Engineer: The site on this target, a formyl transferase C-terminal domain-containing protein from Aphanomyces astaci, mixes small helical side chains and aromatic rings with charges of both signs. How does an 87-residue minibinder cover the greasy parts while satisfying the polar ones?

The target sequence is: MNMQMWRAVGETVGVMCAFASKSVMLIEMHVPSVADVAAMETHMATWTSPPRLDQVDAGSFFYDRFYNALWVRTADTKWVVVTKVQPAGRKVFTPADFANQNKLHPRTQYEFDAVLKE

The starting binder is: KKYIFYLSPDPKGDYKIVPADDEDDDIRIAVQTTKDSVILALAYKEGGKITEDRKTYPRSEMNIDEVIKKVEEMFKKLNLSVEVKKK

This is the structural model for those sequences.
Amino acid sequence: MNMQMWRAVGETVGVMCAFASKSVMLIEMHVPSVADVAAMETHMATWTSPPRLDQVDAGSFFYDRFYNALWVRTADTKWVVVTKVQPAGRKVFTPADFANQNKLHPRTQYEFDAVLKE
Amino acid sequence: KKYIFYLSPDPKGDYKIVPADDEDDDIRIAVQTTKDSVILALAYKEGGKITEDRKTYPRSEMNIDEVIKKVEEMFKKLNLSVEVKKK
Repeated sequence: MNMQMWRAVGETVGVMCAFASKSVMLIEMHVPSVADVAAMETHMATWTSPPRLDQVDAGSFFYDRFYNALWVRTADTKWVVVTKVQPAGRKVFTPADFANQNKLHPRTQYEFDAVLKE
Repeated sequence: KKYIFYLSPDPKGDYKIVPADDEDDDIRIAVQTTKDSVILALAYKEGGKITEDRKTYPRSEMNIDEVIKKVEEMFKKLNLSVEVKKK
């Protein structure tokens, strides 16, 4: 999952994962610039409980309410920024719609899970 | 509304700026240091509109008091009230 998302840089690629026991497709994403990563990680450092970035596992994500984005950790300790998602059976959501549906808080760590199909 | 931030130097020669209230989700400010530069970045959101500003200064010309001064200038440019306290 995480390397797939990283390697989708420069294209819109649907990536299937799960959240709260429901399938979710990550519809639009991009690799943030070095400057954008620095800015976001500097912002995270200002939180009352900053994440320990060396302990944020691949598939973890944060909701950025300010820029309406999901910041998803990749396997090589980098980020992918997701700007559109589609929960199974629903229309395409912005990160704000997704956060409202799932009651996500901006400074809390959440996890995407892999979808296992057999 | 008056924004309050605490600014401190760190041992690596960088600057750390933190809001007094981290629930203020309408303003972001960062102080970033490169080998040669100090970069001040500000983003302000009002009514769904984001206003951004970014200034770069030679690292050799900056100290904690100059950072405070430049941050205060960025807030004044947006007609925002700020107090930056040394910590």

Analyst: Every structure and binding outcome here is computed, and none is measured. Initially, binder Ala43, Lys45 and Ile50 pack against target Phe66, while binder Arg28 forms a salt bridge with target Asp64. Each edit is made to the running best.

Engineer: The first trial changes binder tyrosine 44 to leucine. Does it gain or lose affinity?

Analyst: Neither; predicted affinity is about the same. Both side chains, on strand 4, only graze target Phe66, so the ring probably contributes little. The starting design stays.

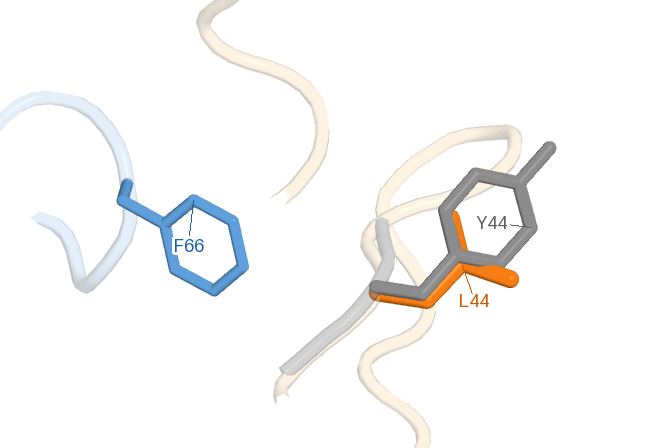
Tyrosine 44 to leucine near target Phe66, with the old side chain gray, the new one orange and the target blue. Each close-up shows one of several predicted models, with close polar atoms joined by dashes; some don't hold up in repeat predictions, and the text doesn't count them.

Engineer: True or false: glutamate 52 to leucine strengthens binding.

Analyst: False; predicted binding gets weaker. Binder Glu52, on strand 5, hydrogen-bonds to target Tyr67. Leucine cannot, and the variant has no reliable placement on the target. This spot may need a polar tip, so the edit is dropped.

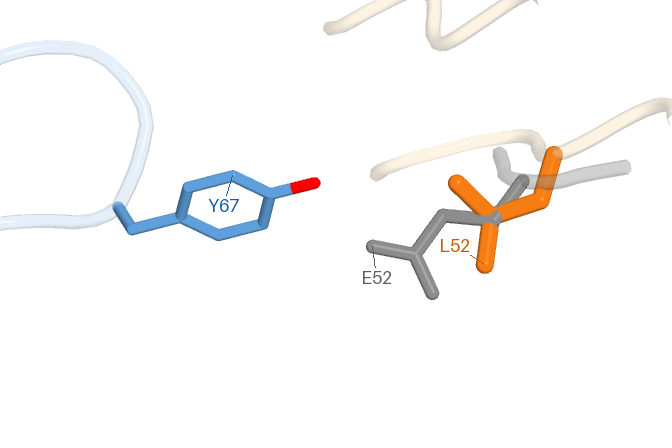
Glutamate 52 to leucine, with target Tyr67.

Engineer: Is the alanine 43 to leucine variant a poorer binder than the running best?

Analyst: Yes, it is predicted to be poorer. Binder Ala43, on strand 4, rests its methyl group against target Phe66. With leucine, the binding geometry becomes uncertain, perhaps because there is too little room. Alanine stays.

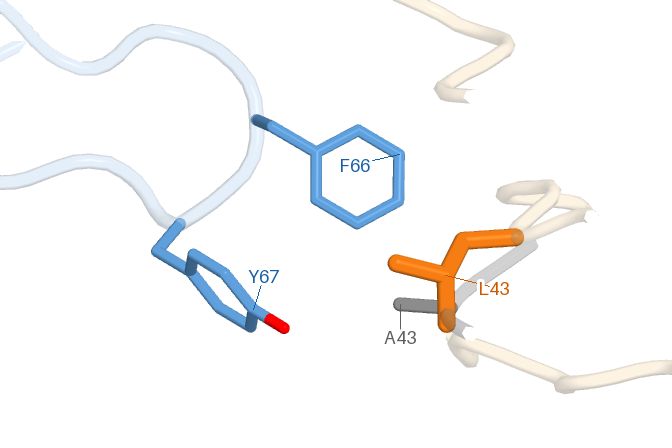
Alanine 43 to leucine, with target Phe66 and Tyr67.

Engineer: What does lysine 45 to leucine do to affinity?

Analyst: It loses predicted affinity and is discarded. Binder Lys45, also on strand 4, lies against target Phe66 and hydrogen-bonds to its backbone. Leucine offers hydrocarbon but no side-chain donor, which may be why no dependable complex emerges.

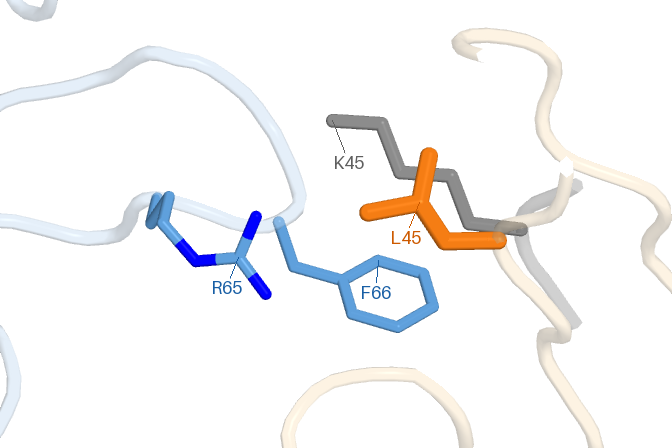
Lysine 45 to leucine, with target Arg65 and Phe66.

Engineer: True or false: proline 19 to leucine strengthens binding.

Analyst: True, predicted binding improves, and this becomes the running best. Binder Pro19, on strand 2, only brushes target Thr46. Leu19 makes a backbone-to-backbone hydrogen bond with Thr46, bonds through its backbone to target Thr48 and packs against target Arg107. Leucine has the backbone NH that proline lacks, which plausibly helps. Binder Asp25 also trades its salt bridge with target Arg65 for bonds to the backbone of Arg65 and Phe66, and binder Glu52 lets go of target Tyr67.

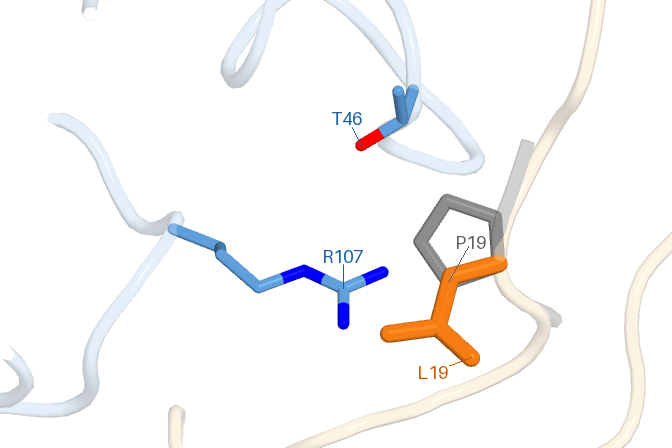
Proline 19 to leucine, with target Thr46 and Arg107 and the old binder laid onto the new pose.

Engineer: Does tyrosine 6 to glutamate make a poorer binder?

Analyst: Yes, a poorer one in the model, so it is not kept. Neither residue at this strand 1 position holds a contact with the target, yet the binder shifts, gaining some polar contacts while its Leu19 loses the bonds to target Thr46 and Thr48. The tyrosine may support the binder's own fold.

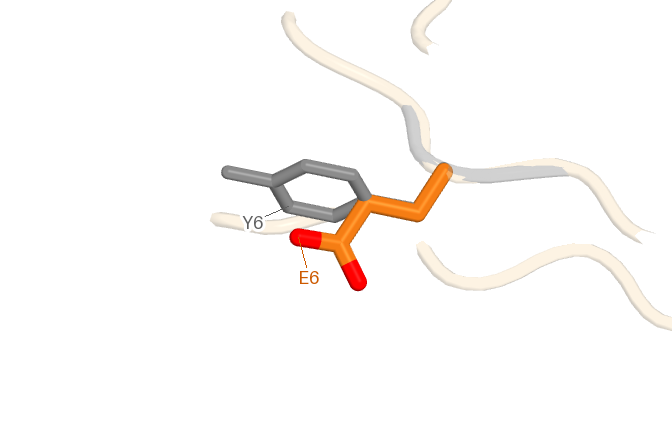
Tyrosine 6 to glutamate, with the old binder laid onto the new pose and no target residue close enough to draw.

Engineer: Does aspartate 21 to leucine gain or lose affinity?

Analyst: It is expected to lose affinity. Binder Asp21 sits in a loop, skimming target Thr48 and Arg107, while leucine makes no lasting contact. Binder Leu19 loses its bond to Thr48, and binder Asp25 its bonds to the target backbone. Aspartate may help shape this loop, and it stays.

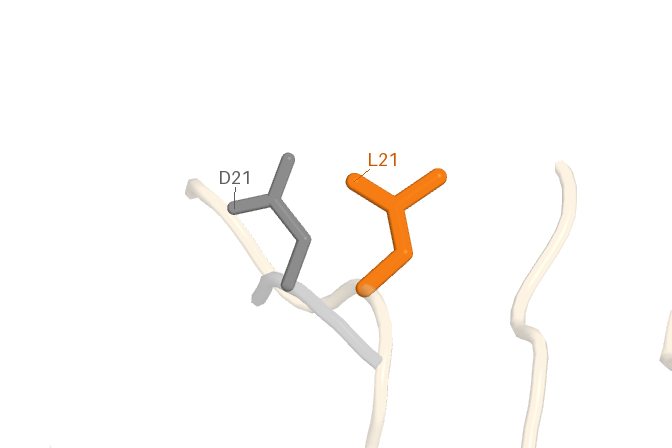
Aspartate 21 to leucine, with the old binder laid onto the new pose and no target residue within drawing range.

Engineer: True or false: alanine 43 to isoleucine strengthens binding.

Analyst: False; predicted binding gets much weaker. Alanine's fit against target Phe66 gives way to an unresolved placement, as with leucine. That again suggests crowding, and the edit is dropped.

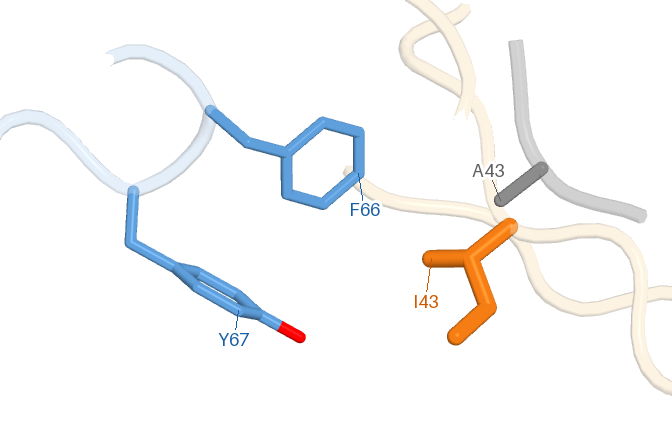
Alanine 43 to isoleucine, with target Phe66 and Tyr67.

Engineer: Is the alanine 41 to isoleucine variant a poorer binder?

Analyst: Yes, far poorer by prediction, so alanine remains. Neither residue at this strand 4 position steadily touches the target. Binder Leu19 loses its backbone bonds, while binder Asp22 gains a salt bridge with target Arg107. These contacts do not explain so large a drop.

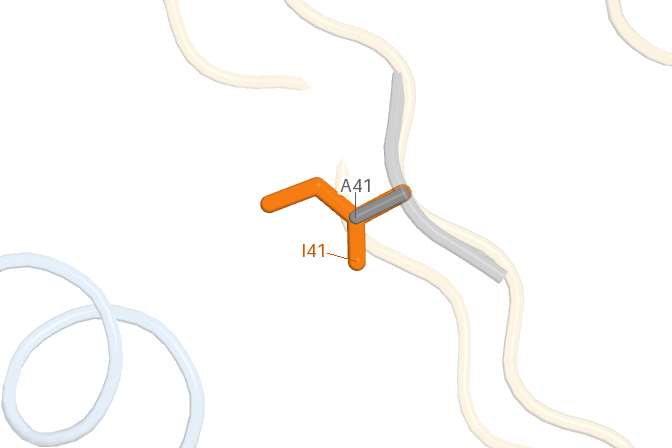
Alanine 41 to isoleucine, with the old binder laid onto the new pose and no target residue near enough to show.

Engineer: How does affinity respond to aspartate 25 to glutamate?

Analyst: Predicted affinity falls sharply. In its loop, binder Asp25 bonds to the backbone of target Arg65 and Phe66 and packs against target Arg65 and Pro106, despite the like charge of target Asp64 nearby. Glutamate exchanges these contacts for a salt bridge with target Arg107. The extra methylene seems to carry the carboxylate out of a snug fit, and gains elsewhere do not compensate. Aspartate is retained.

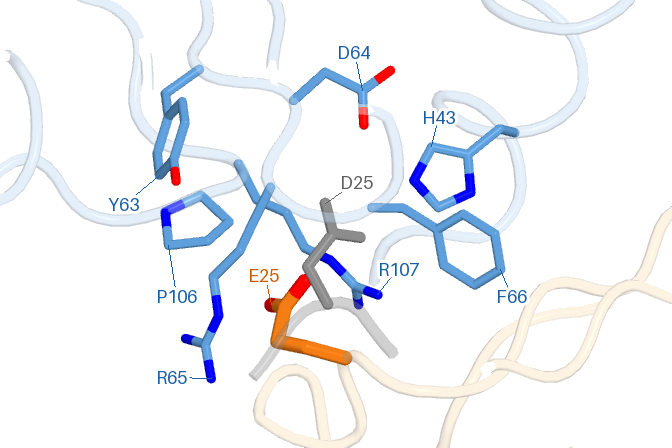
Aspartate 25 to glutamate, with target residues including Asp64, Arg65, Phe66, Pro106 and Arg107.

Engineer: True or false: glutamine 32 to isoleucine strengthens binding.

Analyst: True, modelled binding improves. Binder Gln32, on strand 3, has no stable target contact, whereas isoleucine packs against target Ala35 and Ala38. Those small helical residues probably leave room for a branched hydrocarbon. The pose shifts: binder Ala30 reaches Ala38, and binder Asp22 engages target Thr46 and Arg107, although binder Leu19 gives up its backbone bonds. The new running best carries Leu19 and Ile32.

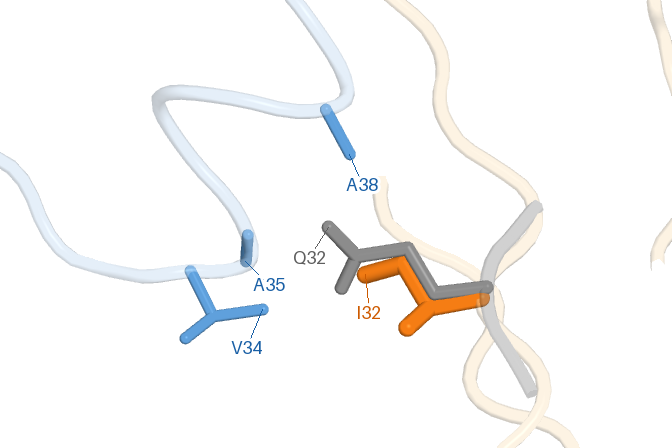
Glutamine 32 to isoleucine, with target Val34, Ala35 and Ala38 and the old binder laid onto the new pose.

Engineer: Does arginine 28 to lysine give a poorer binder?

Analyst: Yes, a much poorer one is predicted. Binder Arg28, on strand 3, packs against target His43 and Phe66 and pairs with target Asp64. Lysine keeps the charge, yet yields no trustworthy complex. Arginine's reach and flat guanidinium group probably matter too, and it stays.

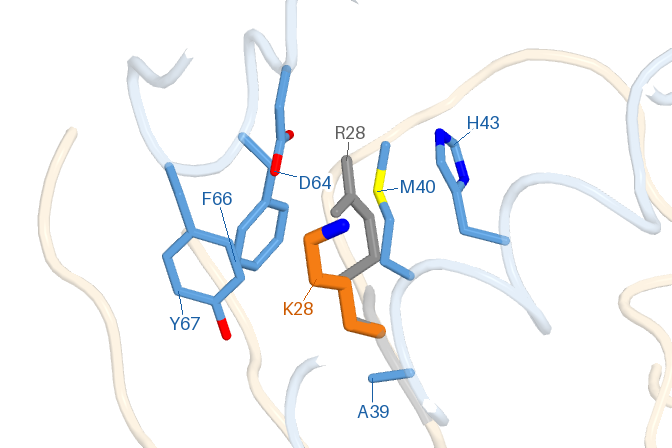
Arginine 28 to lysine, laid onto the earlier design's pose, with target residues including His43, Asp64 and Phe66.

Engineer: Is affinity gained or lost with isoleucine 27 to alanine?

Analyst: It is lost, in the prediction, so isoleucine is kept. Both residues, on strand 3, have only glancing contact with target Phe66. However, binder Asp22 loses target Thr46 and Arg107, and binder Ala30 moves from target Ala38 to Thr42. Isoleucine may brace the strand for its neighbours.

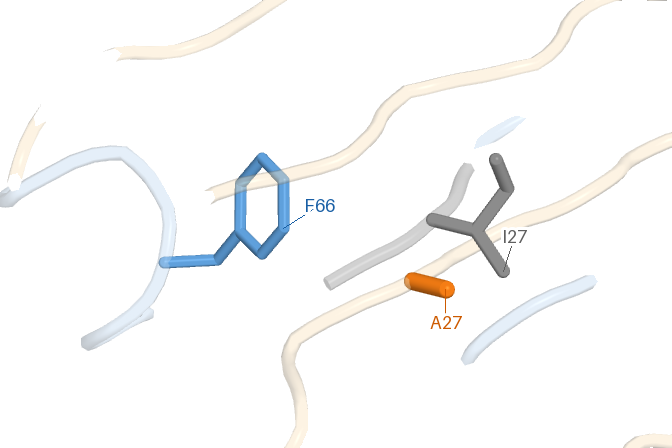
Isoleucine 27 to alanine, with target Phe66.

Engineer: True or false: glutamate 52 to lysine strengthens binding.

Analyst: True, computed binding improves. Binder Glu52 hydrogen-bonds to target Tyr67 in the running best. Lysine instead packs against that ring and forms a salt bridge with target Asp36. It apparently suits both neighbours, whereas the leucine tried earlier had no charge to offer the acid. Lys52 joins the running best.

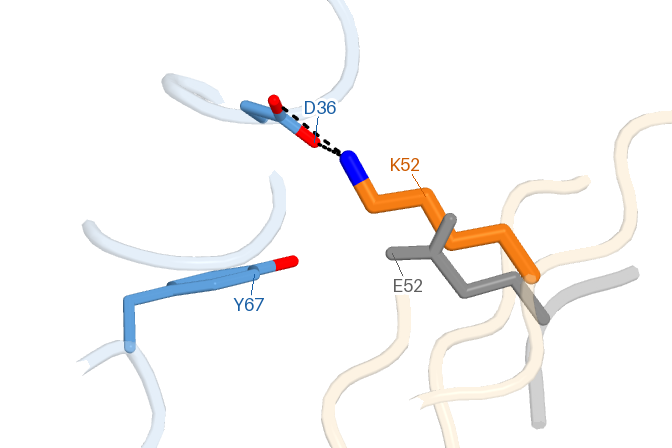
Glutamate 52 to lysine, with target Asp36 and Tyr67.

Engineer: Is the lysine 2 to threonine variant a poorer binder?

Analyst: No, it is predicted to be roughly equivalent. Neither residue in this loop near the binder's N-terminus keeps contact with the target. The running best is unchanged.

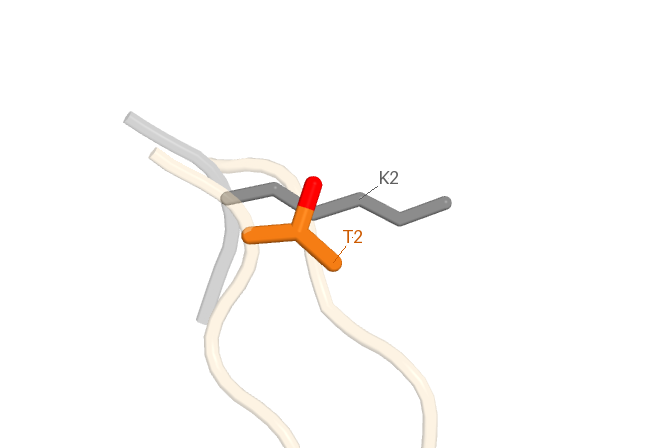
Lysine 2 to threonine, with no target residue close enough to draw.

Engineer: On this running best, does alanine 43 to isoleucine gain or lose affinity?

Analyst: It loses a great deal of predicted affinity and is discarded. This time isoleucine does pack against target Phe66, as alanine does. Despite some new packing elsewhere, binder Arg28 loses its hydrogen bond to target His43, and binder Lys52 leaves target Tyr67. The extra bulk seems to displace useful neighbours.

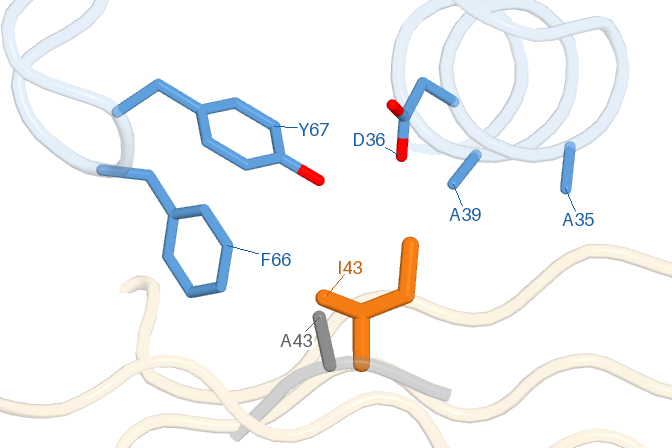
Alanine 43 to isoleucine, with target residues including Ala39, Phe66 and Tyr67.

Engineer: True or false: arginine 28 to tyrosine strengthens binding.

Analyst: False; predicted binding gets far weaker, and arginine remains. Binder Arg28 hydrogen-bonds to target His43, packs against His43 and Phe66, and pairs with target Asp64. With tyrosine, no convincing arrangement appears. Lysine offers charge and tyrosine a flat surface, but this site seems to need both together.

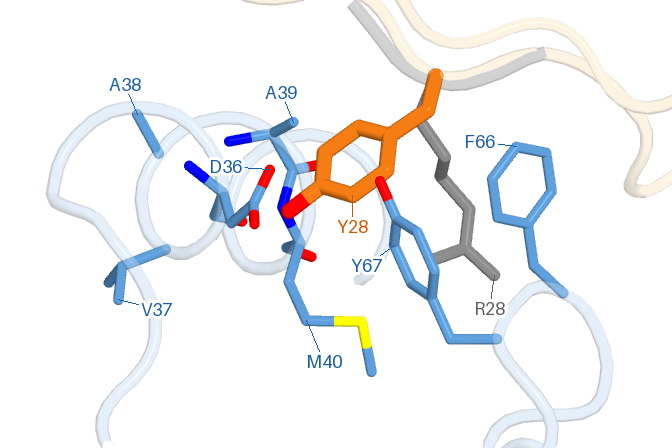
Arginine 28 to tyrosine, laid onto the earlier design's pose, with target residues including Ala39, Met40, Phe66 and Tyr67.

Engineer: Which design is best overall?

Analyst: The one carrying proline 19 to leucine, glutamine 32 to isoleucine and glutamate 52 to lysine. It is predicted to bind far better than the start, with a well-defined modelled interface.

Its sequence is: KKYIFYLSPDPKGDYKIVLADDEDDDIRIAVITTKDSVILALAYKEGGKITKDRKTYPRSEMNIDEVIKKVEEMFKKLNLSVEVKKK

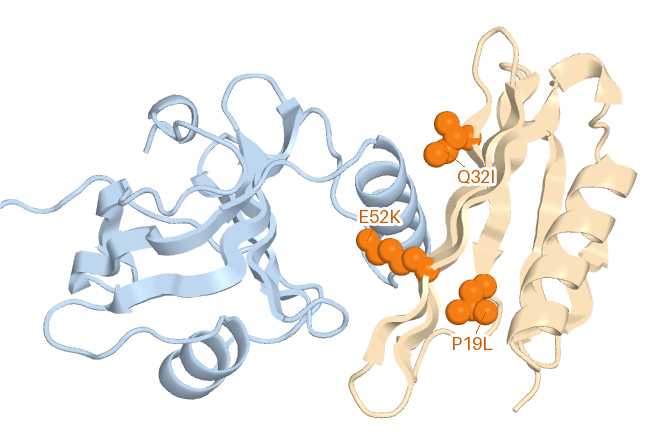
The whole final complex, with the target pale blue, the binder pale orange and side chains that differ from the start as orange spheres.

Engineer: What does this target want from a binder?

Analyst: The predictions favor surrounding target Phe66 with a small binder residue at 43, a hydrophobic Ile50, and a Lys45 that both packs and bonds to the target backbone. They favor arginine at binder position 28 for target His43 and Asp64, and lysine at 52 for target Asp36 and Tyr67. Binder Ala30 and Ile32 supply hydrocarbon for the alanines of the target helix, while binder Asp22 bonds to target Thr46 and Arg107. Leucine is preferred to proline at binder position 19, though its backbone bonds do not persist.

On the binder, the predictions argue against bulk at 41 or 43, leucine at 45 or 52, a longer acid at 25, and lysine or tyrosine at 28. They also favor keeping Tyr6, Asp21 and Ile27, which hardly touch the target but may hold the contacting residues in place.